# Minibinder edits against the Fido domain of Aquifex aeolicus aq_aa38

The binder covered a broad surface of helices and loops, where hydrophobic patches lay among charged side chains. This surface belonged to the Fido domain of the probable protein adenylyltransferase aq_aa38 from Aquifex aeolicus.

Target sequence: VSEALILWIYENLWKGFNVPKGYRKSDMVIFGAKFSPPPPYVVPNLIRTIVNWLRNEKTIDVVKKSIIFHTLFEVIHPFPDGNGRVGRILLNAILVENGLLNVAFRNREKYISALREAEEGAIVVVEKLSR

Starting binder, with 80 residues and four helices: MSEWLKEYIEEQIKIYRELGDDNDDEISKRSTEAYRKIAKKHGIEVRVIEGTLADLLLEVARDPEYKKELKRIFGVDDDQ

In silico complex, binder last:
């Protein structure tokens, strides 16, 4: 996983649609979330931080590492639209690269609830970096 | 990036483009089928993860090491 790959997935997901290229340039609201994503000007640096961590961290179980990355990606919310889809594609790409079956995505309500719980732990840290 | 991983990602993009983001069971079914086909073609041993994405998220959220790792990732100190 690289920053270039993340951007490539986003752009190919939306190929042929009239959407802005690259990271968002506006503040965002995430439906059902108790937090606001970071301001746009920090998004590239935050994405580089989690990509570098993903590449260099070698002591954490790959499933746990992938889930932490997914949670952080969704907190950063780097694109104007499609963050859930891009984030799940990335999650499963990390898993399959490591010889694991892509993880089942069932019961959207349970997934969103679980994601919100994981994001709550991350928000305090990410908000400090946004200042 | 390996050729087969790019092939996998392209299939995932195709699936989401065809089905949108509200056909979760069919997306999961097609995603698994695509990966198993690619794995067979390239001789990749597939190991199964027990649990759903929701189960895995809750395990991480409730692990006391999770918040510690977040602080390490972002270099956050208590003396802000």
């Amino acid at each position: 996983v690289s920053e270039a790959l993340i951007l490539w997935i986003y752009e190919n997901l939306w190929k042929g649609f009239n959407v802005p290229k690259g990271y968002r340039k506006s503040d965002m609201v995430i439906f059902g979330a108790k937090f606001s994503p970071p301001p746009p000007y920090v998004v590239p640096n935050l994405i580089r931080t989690i990509v570098n961590w993903l590449r260099n961290e070698k002591t954490i179980d790959v499933v746990k590492k992938s889930i932490i990355f997914h949670t952080l990606f969704e907190v950063i919310h780097p694109f104007p639209d499609g963050n859930g889809r891009v984030g799940r594609i990335l999650l499963n790409a990390i898993l399959v690269e490591n010889g694991l079956l892509n993880v089942a995505f069932r019961n959207r309500e349970k997934y969103i609830s679980a994601l919100r719980e994981a994001e709550e732990g991350a928000i305090v840290v990410v908000e400090k970096l946004s200042r | 990036m390996s050729e087969w991983l790019k092939e996998y990602i392209e299939e995932q993009i195709k699936i989401y483009r065809e089905l949108g983001d509200d056909n979760d069971d069919e997306i999961s079914k097609r995603s698994t089928e695509a990966y198993r086909k690619i794995a067979k073609k390239h001789g990749i041993e597939v190991r199964v993860i027990e649990g759903t994405l929701a189960d895995l998220l809750l395990e991480v959220a409730r692990d006391p090491e999770y918040k510690k790792e977040l602080k390490r990732i972002f270099g956050v100190d208590d003396d802000q």

A script chose the edits and applied each set to the baseline, the best design at that point. Every structure and every gain, loss or neutral effect described here was estimated by computation, not measured.

## 1. D21W and A61Y

D21W with A61Y ranked slightly worse and was discarded. In a binder loop, tryptophan gave up the salt bridges from D21 to target R88 and R108. In helix 3, Y61 added a hydrogen bond to target E120. The lost charge pairing may have mattered, but neither edit was tested alone.

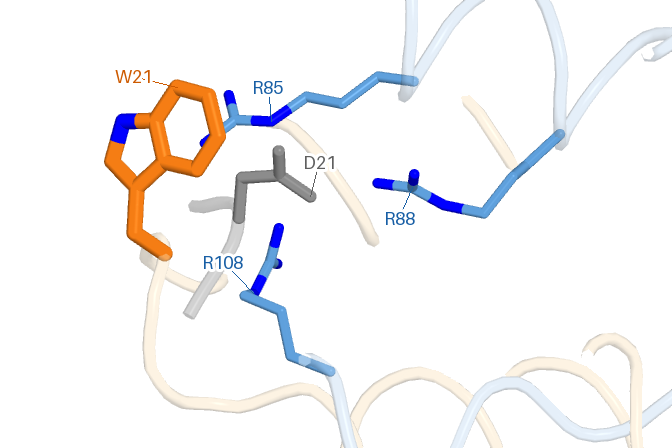
D21W, with the old side chain gray, the new one orange, and target R85, R88 and R108 blue. Here and below, any dashes link polar atoms that lie close in one sampled model; some don't hold up in repeat predictions, and the text doesn't count them.

## 2. I13T, Y35E and D63Y

I13T, Y35E and D63Y were together predicted to be neutral, and the baseline stood. In helix 2, E35 added hydrogen bonding to target N102. That gain may have been offset as the smaller T13 left target W8 and I9, and Y63 gave up a salt bridge to target K64.

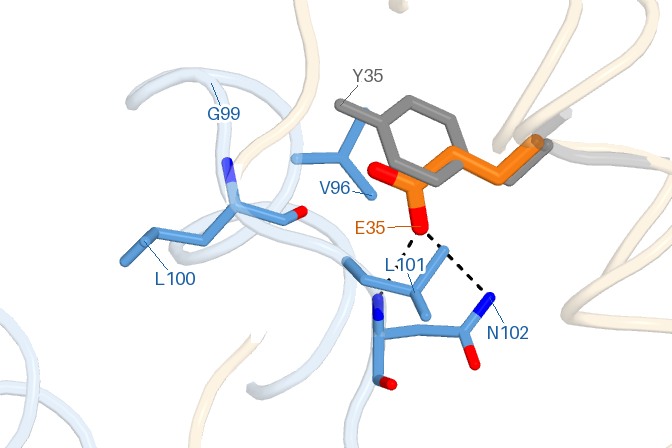
Y35E with target V96, L101 and N102.

## 3. I9M and R47Y

The calculation disfavored I9M with R47Y, and both were dropped. In helix 1, M9 lost hydrophobic contact with target I9. Loop residue Y47 kept the backbone pairing with target G99 and L101, but lost arginine's contact with target L100 and its hydrogen bond to the target N98 backbone. Either edit could have been responsible.

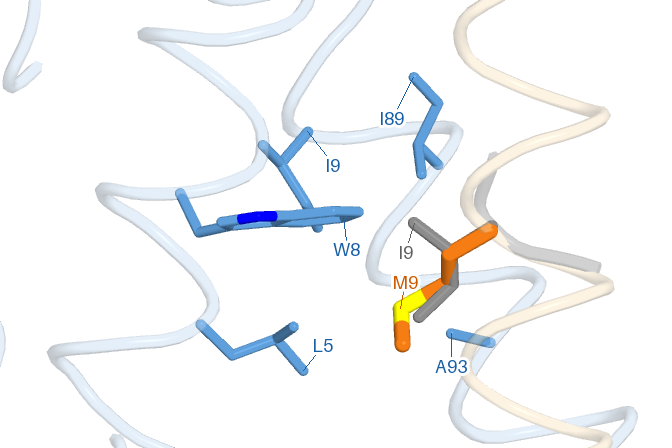
Binder I9M with target L5, I9 and A93.

## 4. I9Y and D21W

I9Y with D21W ranked level with the baseline and was not adopted. Y9 retained isoleucine's hydrophobic partners and also reached target I89. W21 again lacked the salt bridges but met target W14, so added aromatic packing may have compensated.

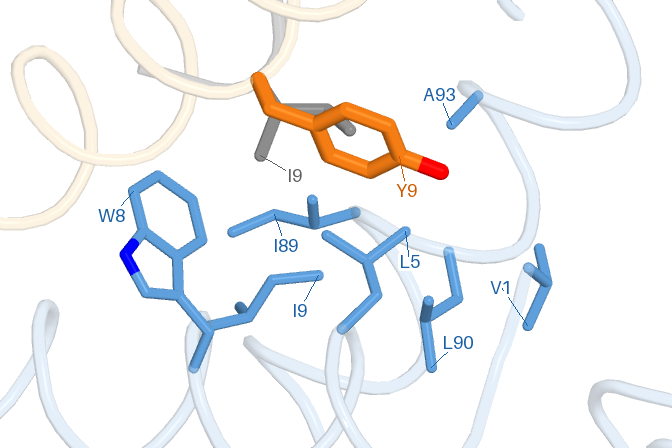
Binder I9Y with target L5, I9, I89 and A93.

## 5. Y16D and R17L

Y16D and R17L, in helix 1, were jointly predicted to be deleterious and were rejected. Y16 had rested against target R85 and I89 and hydrogen-bonded to target R88, whereas the short aspartate hardly reached the surface. Leucine could not reproduce arginine's hydrogen bonds to the target backbone at N12, L13 and K15. Both reach and polar bonding probably mattered.

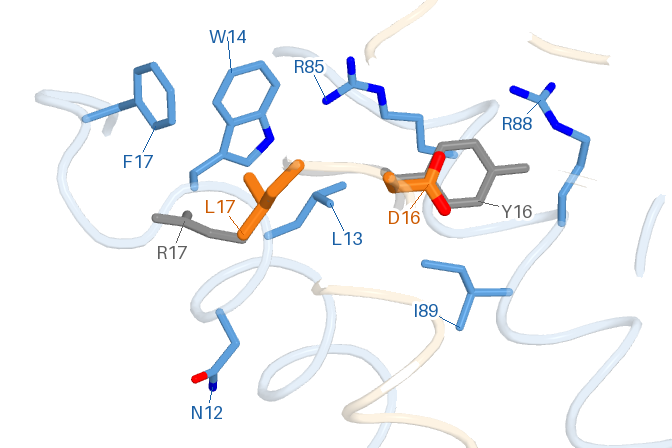
Y16D and R17L with target N12, L13, R85, R88 and I89.

## 6. Y35V and V60Y

Y35V with V60Y was expected neither to help nor to hurt, leaving the baseline in place. V35 still touched target V96 and L101, and Y60 in helix 3 still lay against target K64 and I67. The preserved contacts suggested some freedom in side-chain size.

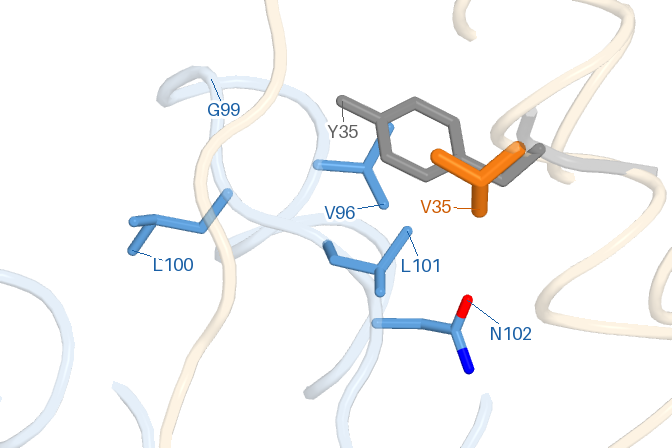
Y35V with target V96, L101 and N102.

## 7. M1W and W4I

M1W with W4I ranked worse and was set aside. At the binder's N-terminus, W1 touched target L5 as methionine had. The smaller I4 lost tryptophan's contacts with target V96 and E97 and found no lasting replacement, a plausible source of the penalty.

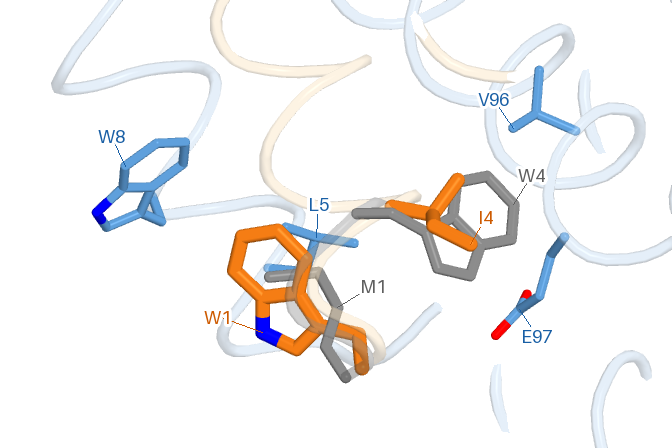
M1W and W4I with target L5, W8, V96 and E97.

## 8. Q12W, T52V and Q80G

The calculation was indifferent to Q12W, T52V and Q80G together, and none was kept. W12 extended its contacts from target I89 to N92 and F105, while binder D24 and S28 lost interactions with that same F105, perhaps cancelling the gain. Binder loop positions 52 and 80 had little or no target contact before or after.

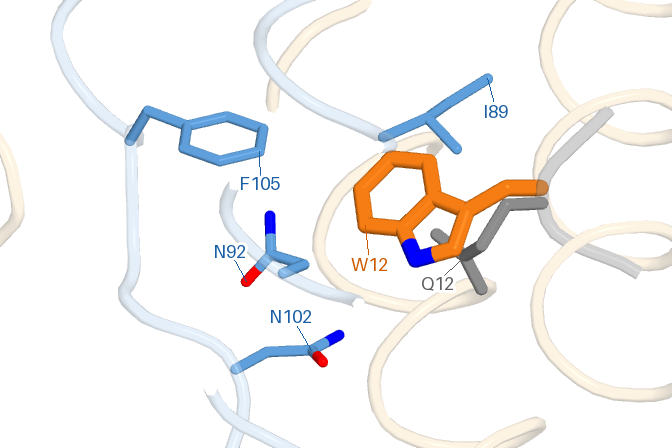
Q12W with target I89, N92 and F105.

## 9. L57I and I73L

L57I with I73L was predicted to be beneficial and became the baseline. In helix 3, I57 kept leucine's partners, target I67, Y111, A114 and L115. In helix 4, L73 retained target W53 and added I60. These isomer swaps may have improved hydrophobic fit, although their contributions were not separated and binder D25 also gained a salt bridge to target R106.

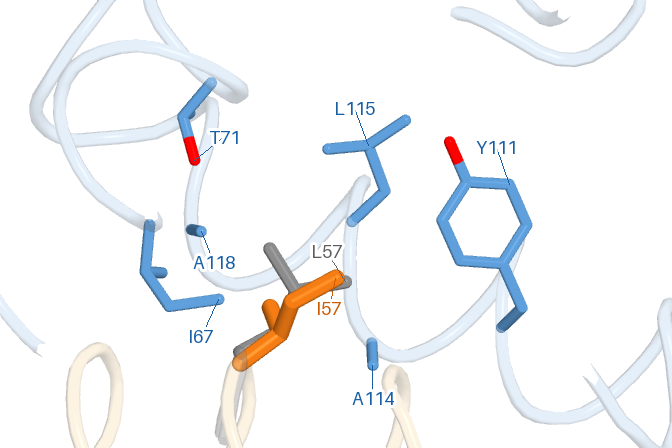
L57I with target I67, Y111, A114 and L115.

## 10. E45Q and A54M

E45Q with A54M ranked about the same as the new baseline and was not retained. Binder loop position 45 only grazed target G99 in either form. Despite its length, M54 in helix 3 found no new partner, keeping target K110 and losing Y111.

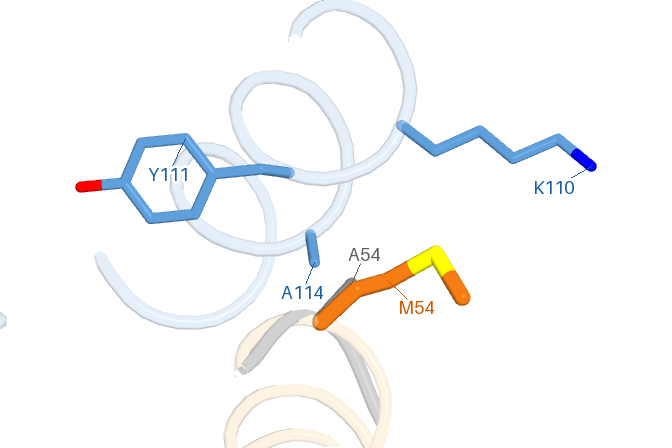
A54M with target K110, Y111 and A114.

## 11. Y16W, E45Y and I57K

Y16W, E45Y and I57K were strongly disfavored by the calculation and were discarded. K57 hydrogen-bonded to target H70 and T71 but left target Y111 and A114, and placing a charge in this hydrophobic site was probably costly. W16 lost tyrosine's hydrogen bond to target R88, while Y45 remained peripheral.

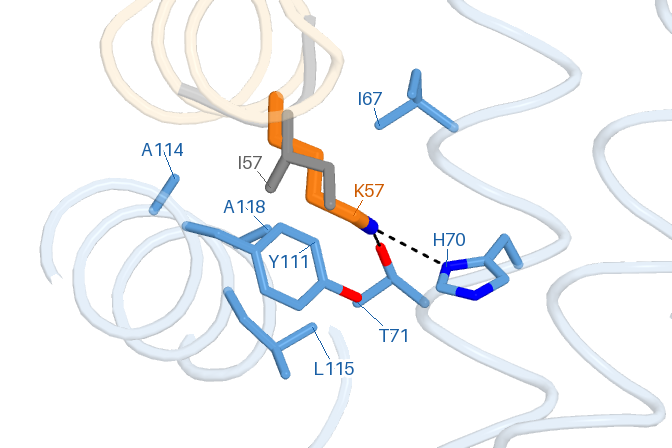
I57K with target I67, H70, T71 and Y111.

## 12. D21Y, Y35F and L73Y

The combination of D21Y, Y35F and L73Y was predicted to be neutral, so the baseline held. Y21 touched target R108 without aspartate's salt bridges, and F35 preserved tyrosine's contacts. The larger Y73 added target I68, possibly balancing the lost charge pairing.

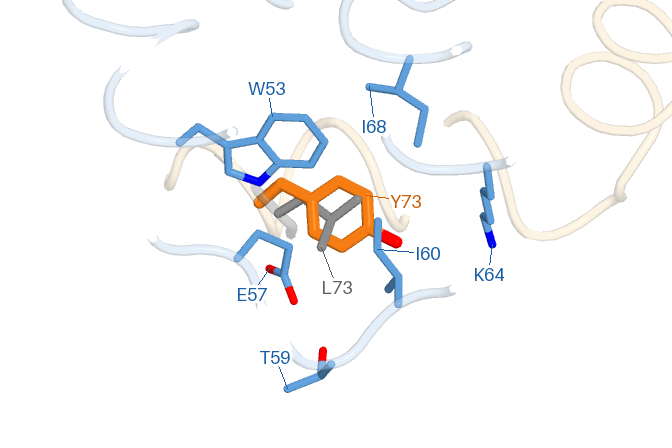
L73Y with target W53, I60 and I68.

## 13. L5T and Q12M

L5T with Q12M was expected to help slightly, and both were carried forward. Threonine kept leucine's contacts, and its hydroxyl hydrogen-bonded to target E97. Binder S2 also bonded to that glutamate, although binder W4 lost its packing there. M12 offered target I89 a less polar neighbor. Either change could explain the small gain.

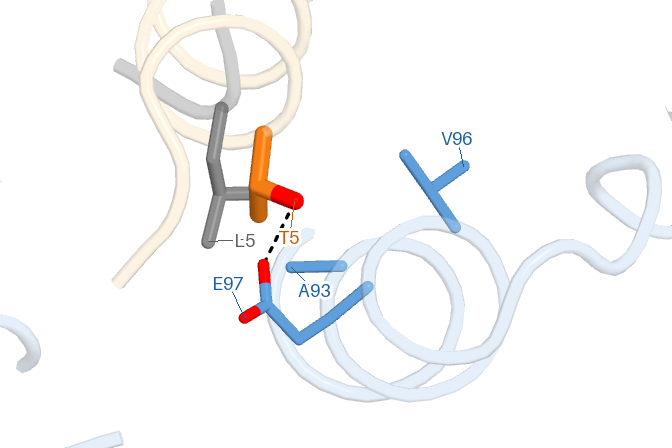
Binder L5T with target A93, V96 and E97.

## 14. Y16W and D55S

Y16W with D55S ranked on a par with the baseline and was not adopted. W16 exchanged the hydrogen bond to target R88 for packing against target R88 and F105. In helix 3, S55 lost a salt bridge to target K110. The tolerance of tryptophan here further implicated I57K in trial 11.

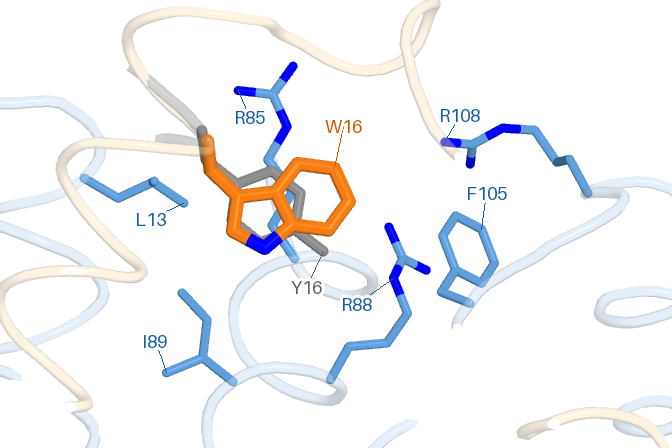
Y16W with target R85, R88, I89 and F105.

## 15. Y8F and R47K

Y8F with R47K was expected to make little difference, and neither was kept. F8 preserved most of tyrosine's contacts in helix 1. K47 lost the hydrogen bond to target N98 but retained the backbone pairing and contact with target L100, suggesting that this hydrogen bond was dispensable.

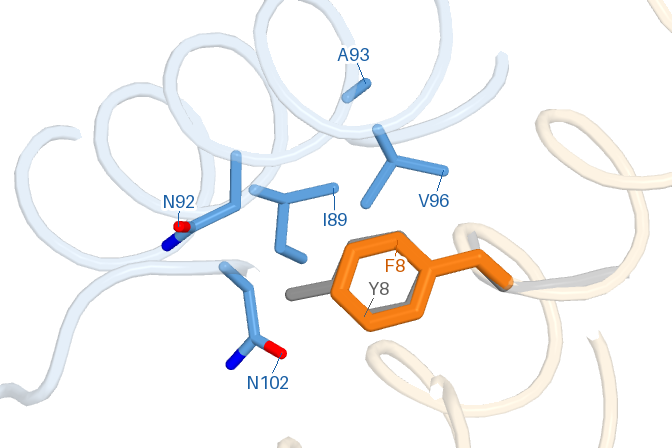
Y8F with target N92, A93, V96 and N102.

## 16. D24P, I44V and K71R

D24P, I44V and K71R were slightly favored by the calculation and entered the baseline. P24 gave up a salt bridge to target R108 and lay against target F105 and R106. Proline can suit the start of a helix and may have steadied helix 2. V44 and R71 had little or no target contact, and the contacts alone did not explain the gain.

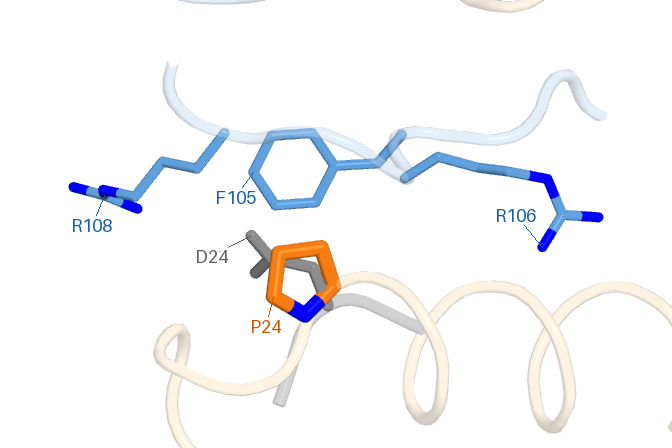
D24P with target F105, R106 and R108.

## 17. L58R and L73T

L58R with L73T was expected to hurt and was rejected. In helix 3, R58 gained a salt bridge to target E117 and a hydrogen bond to target S113. T73 touched target W53 instead of I60, and binder L70 lost target I68 and A122. Poorer hydrophobic packing along helix 4 may have outweighed the polar gains.

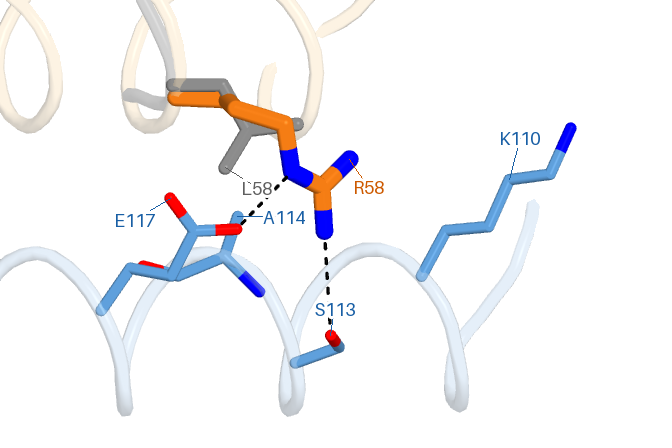
L58R with target S113, A114 and E117.

## 18. I9F and D21W

I9F with D21W ranked far worse and was discarded. F9 lost target I9 and I89, W21 replaced salt bridges with packing, and binder S2 lost its bonds to target E97. W21 had been tolerated alongside Y9, which preserved the hydrophobic contacts. This pointed toward a poor fit of F9, although the baseline had changed since trial 4.

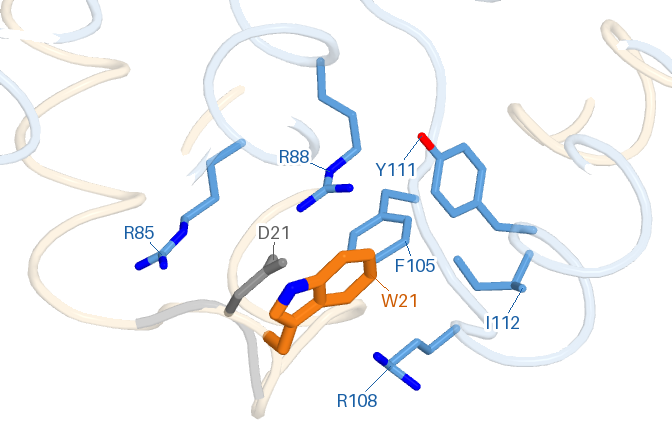
D21W with target R88, F105, R108 and Y111.

## 19. R47M and L56M

R47M with L56M was predicted to be slightly deleterious and was dropped. M47 kept the backbone pairing but, like Y47, lost target N98 and L100. In helix 3, M56 lost target V63. Reduced packing at either position could account for the decline.

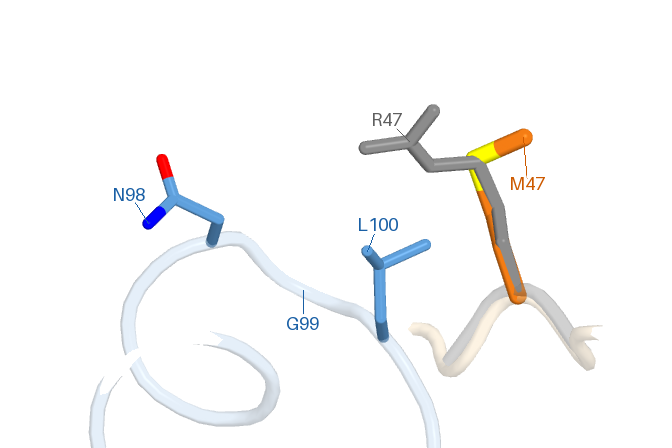
R47M with target N98, G99 and L100.

## The final design

The best design came from trial 16 and carried L5T, Q12M, D24P, I44V, L57I, K71R and I73L. It ranked far better than the start, and its interface was predicted with confidence.

Final sequence: MSEWTKEYIEEMIKIYRELGDDNPDEISKRSTEAYRKIAKKHGVEVRVIEGTLADLILEVARDPEYKKELRRLFGVDDDQ

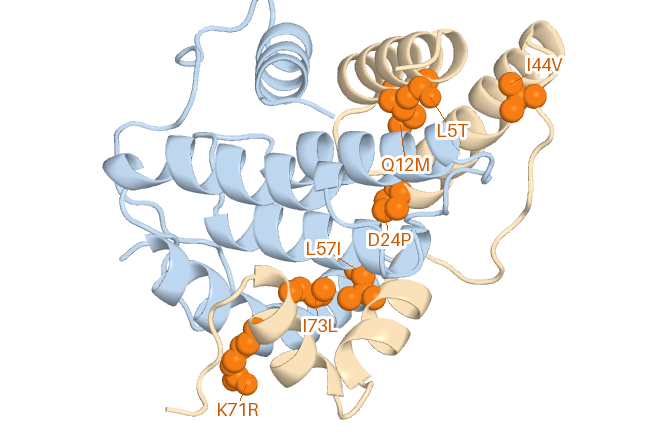
The final complex, with the target pale blue, the binder pale orange and side chains that differ from the start as orange spheres.

## What the predictions favored

Because edits always came in groups, preferences at single positions remained inferences. The predictions favored hydrophobic faces on binder helices 3 and 4, carried by L53, L56, I57, L70, L73 and F74. Binder position 57 suited a branched aliphatic side chain against target I67 and Y111, and position 73 suited leucine or tyrosine reaching target I60.

In binder helix 1, they favored T5 bonding to target E97, together with M12, and a hydrophobic residue at 9 that kept contact with target I9. An aromatic residue at 16 beside R17 was also preferred. Further along, the best design kept D21 facing the target's arginines, although some combinations tolerated its loss, and placed proline at 24. Position 35 accepted varied chemistry, while 47 did best as arginine or lysine lying against target L100.

The changes to avoid were those seen in disfavored designs: lysine at 57, threonine at 73 with arginine at 58, phenylalanine or methionine at 9, tyrosine or methionine at 47, and smaller side chains at 4, 16 and 17. New hydrogen bonds and salt bridges often failed to improve the ranking when they came at the expense of hydrophobic fit.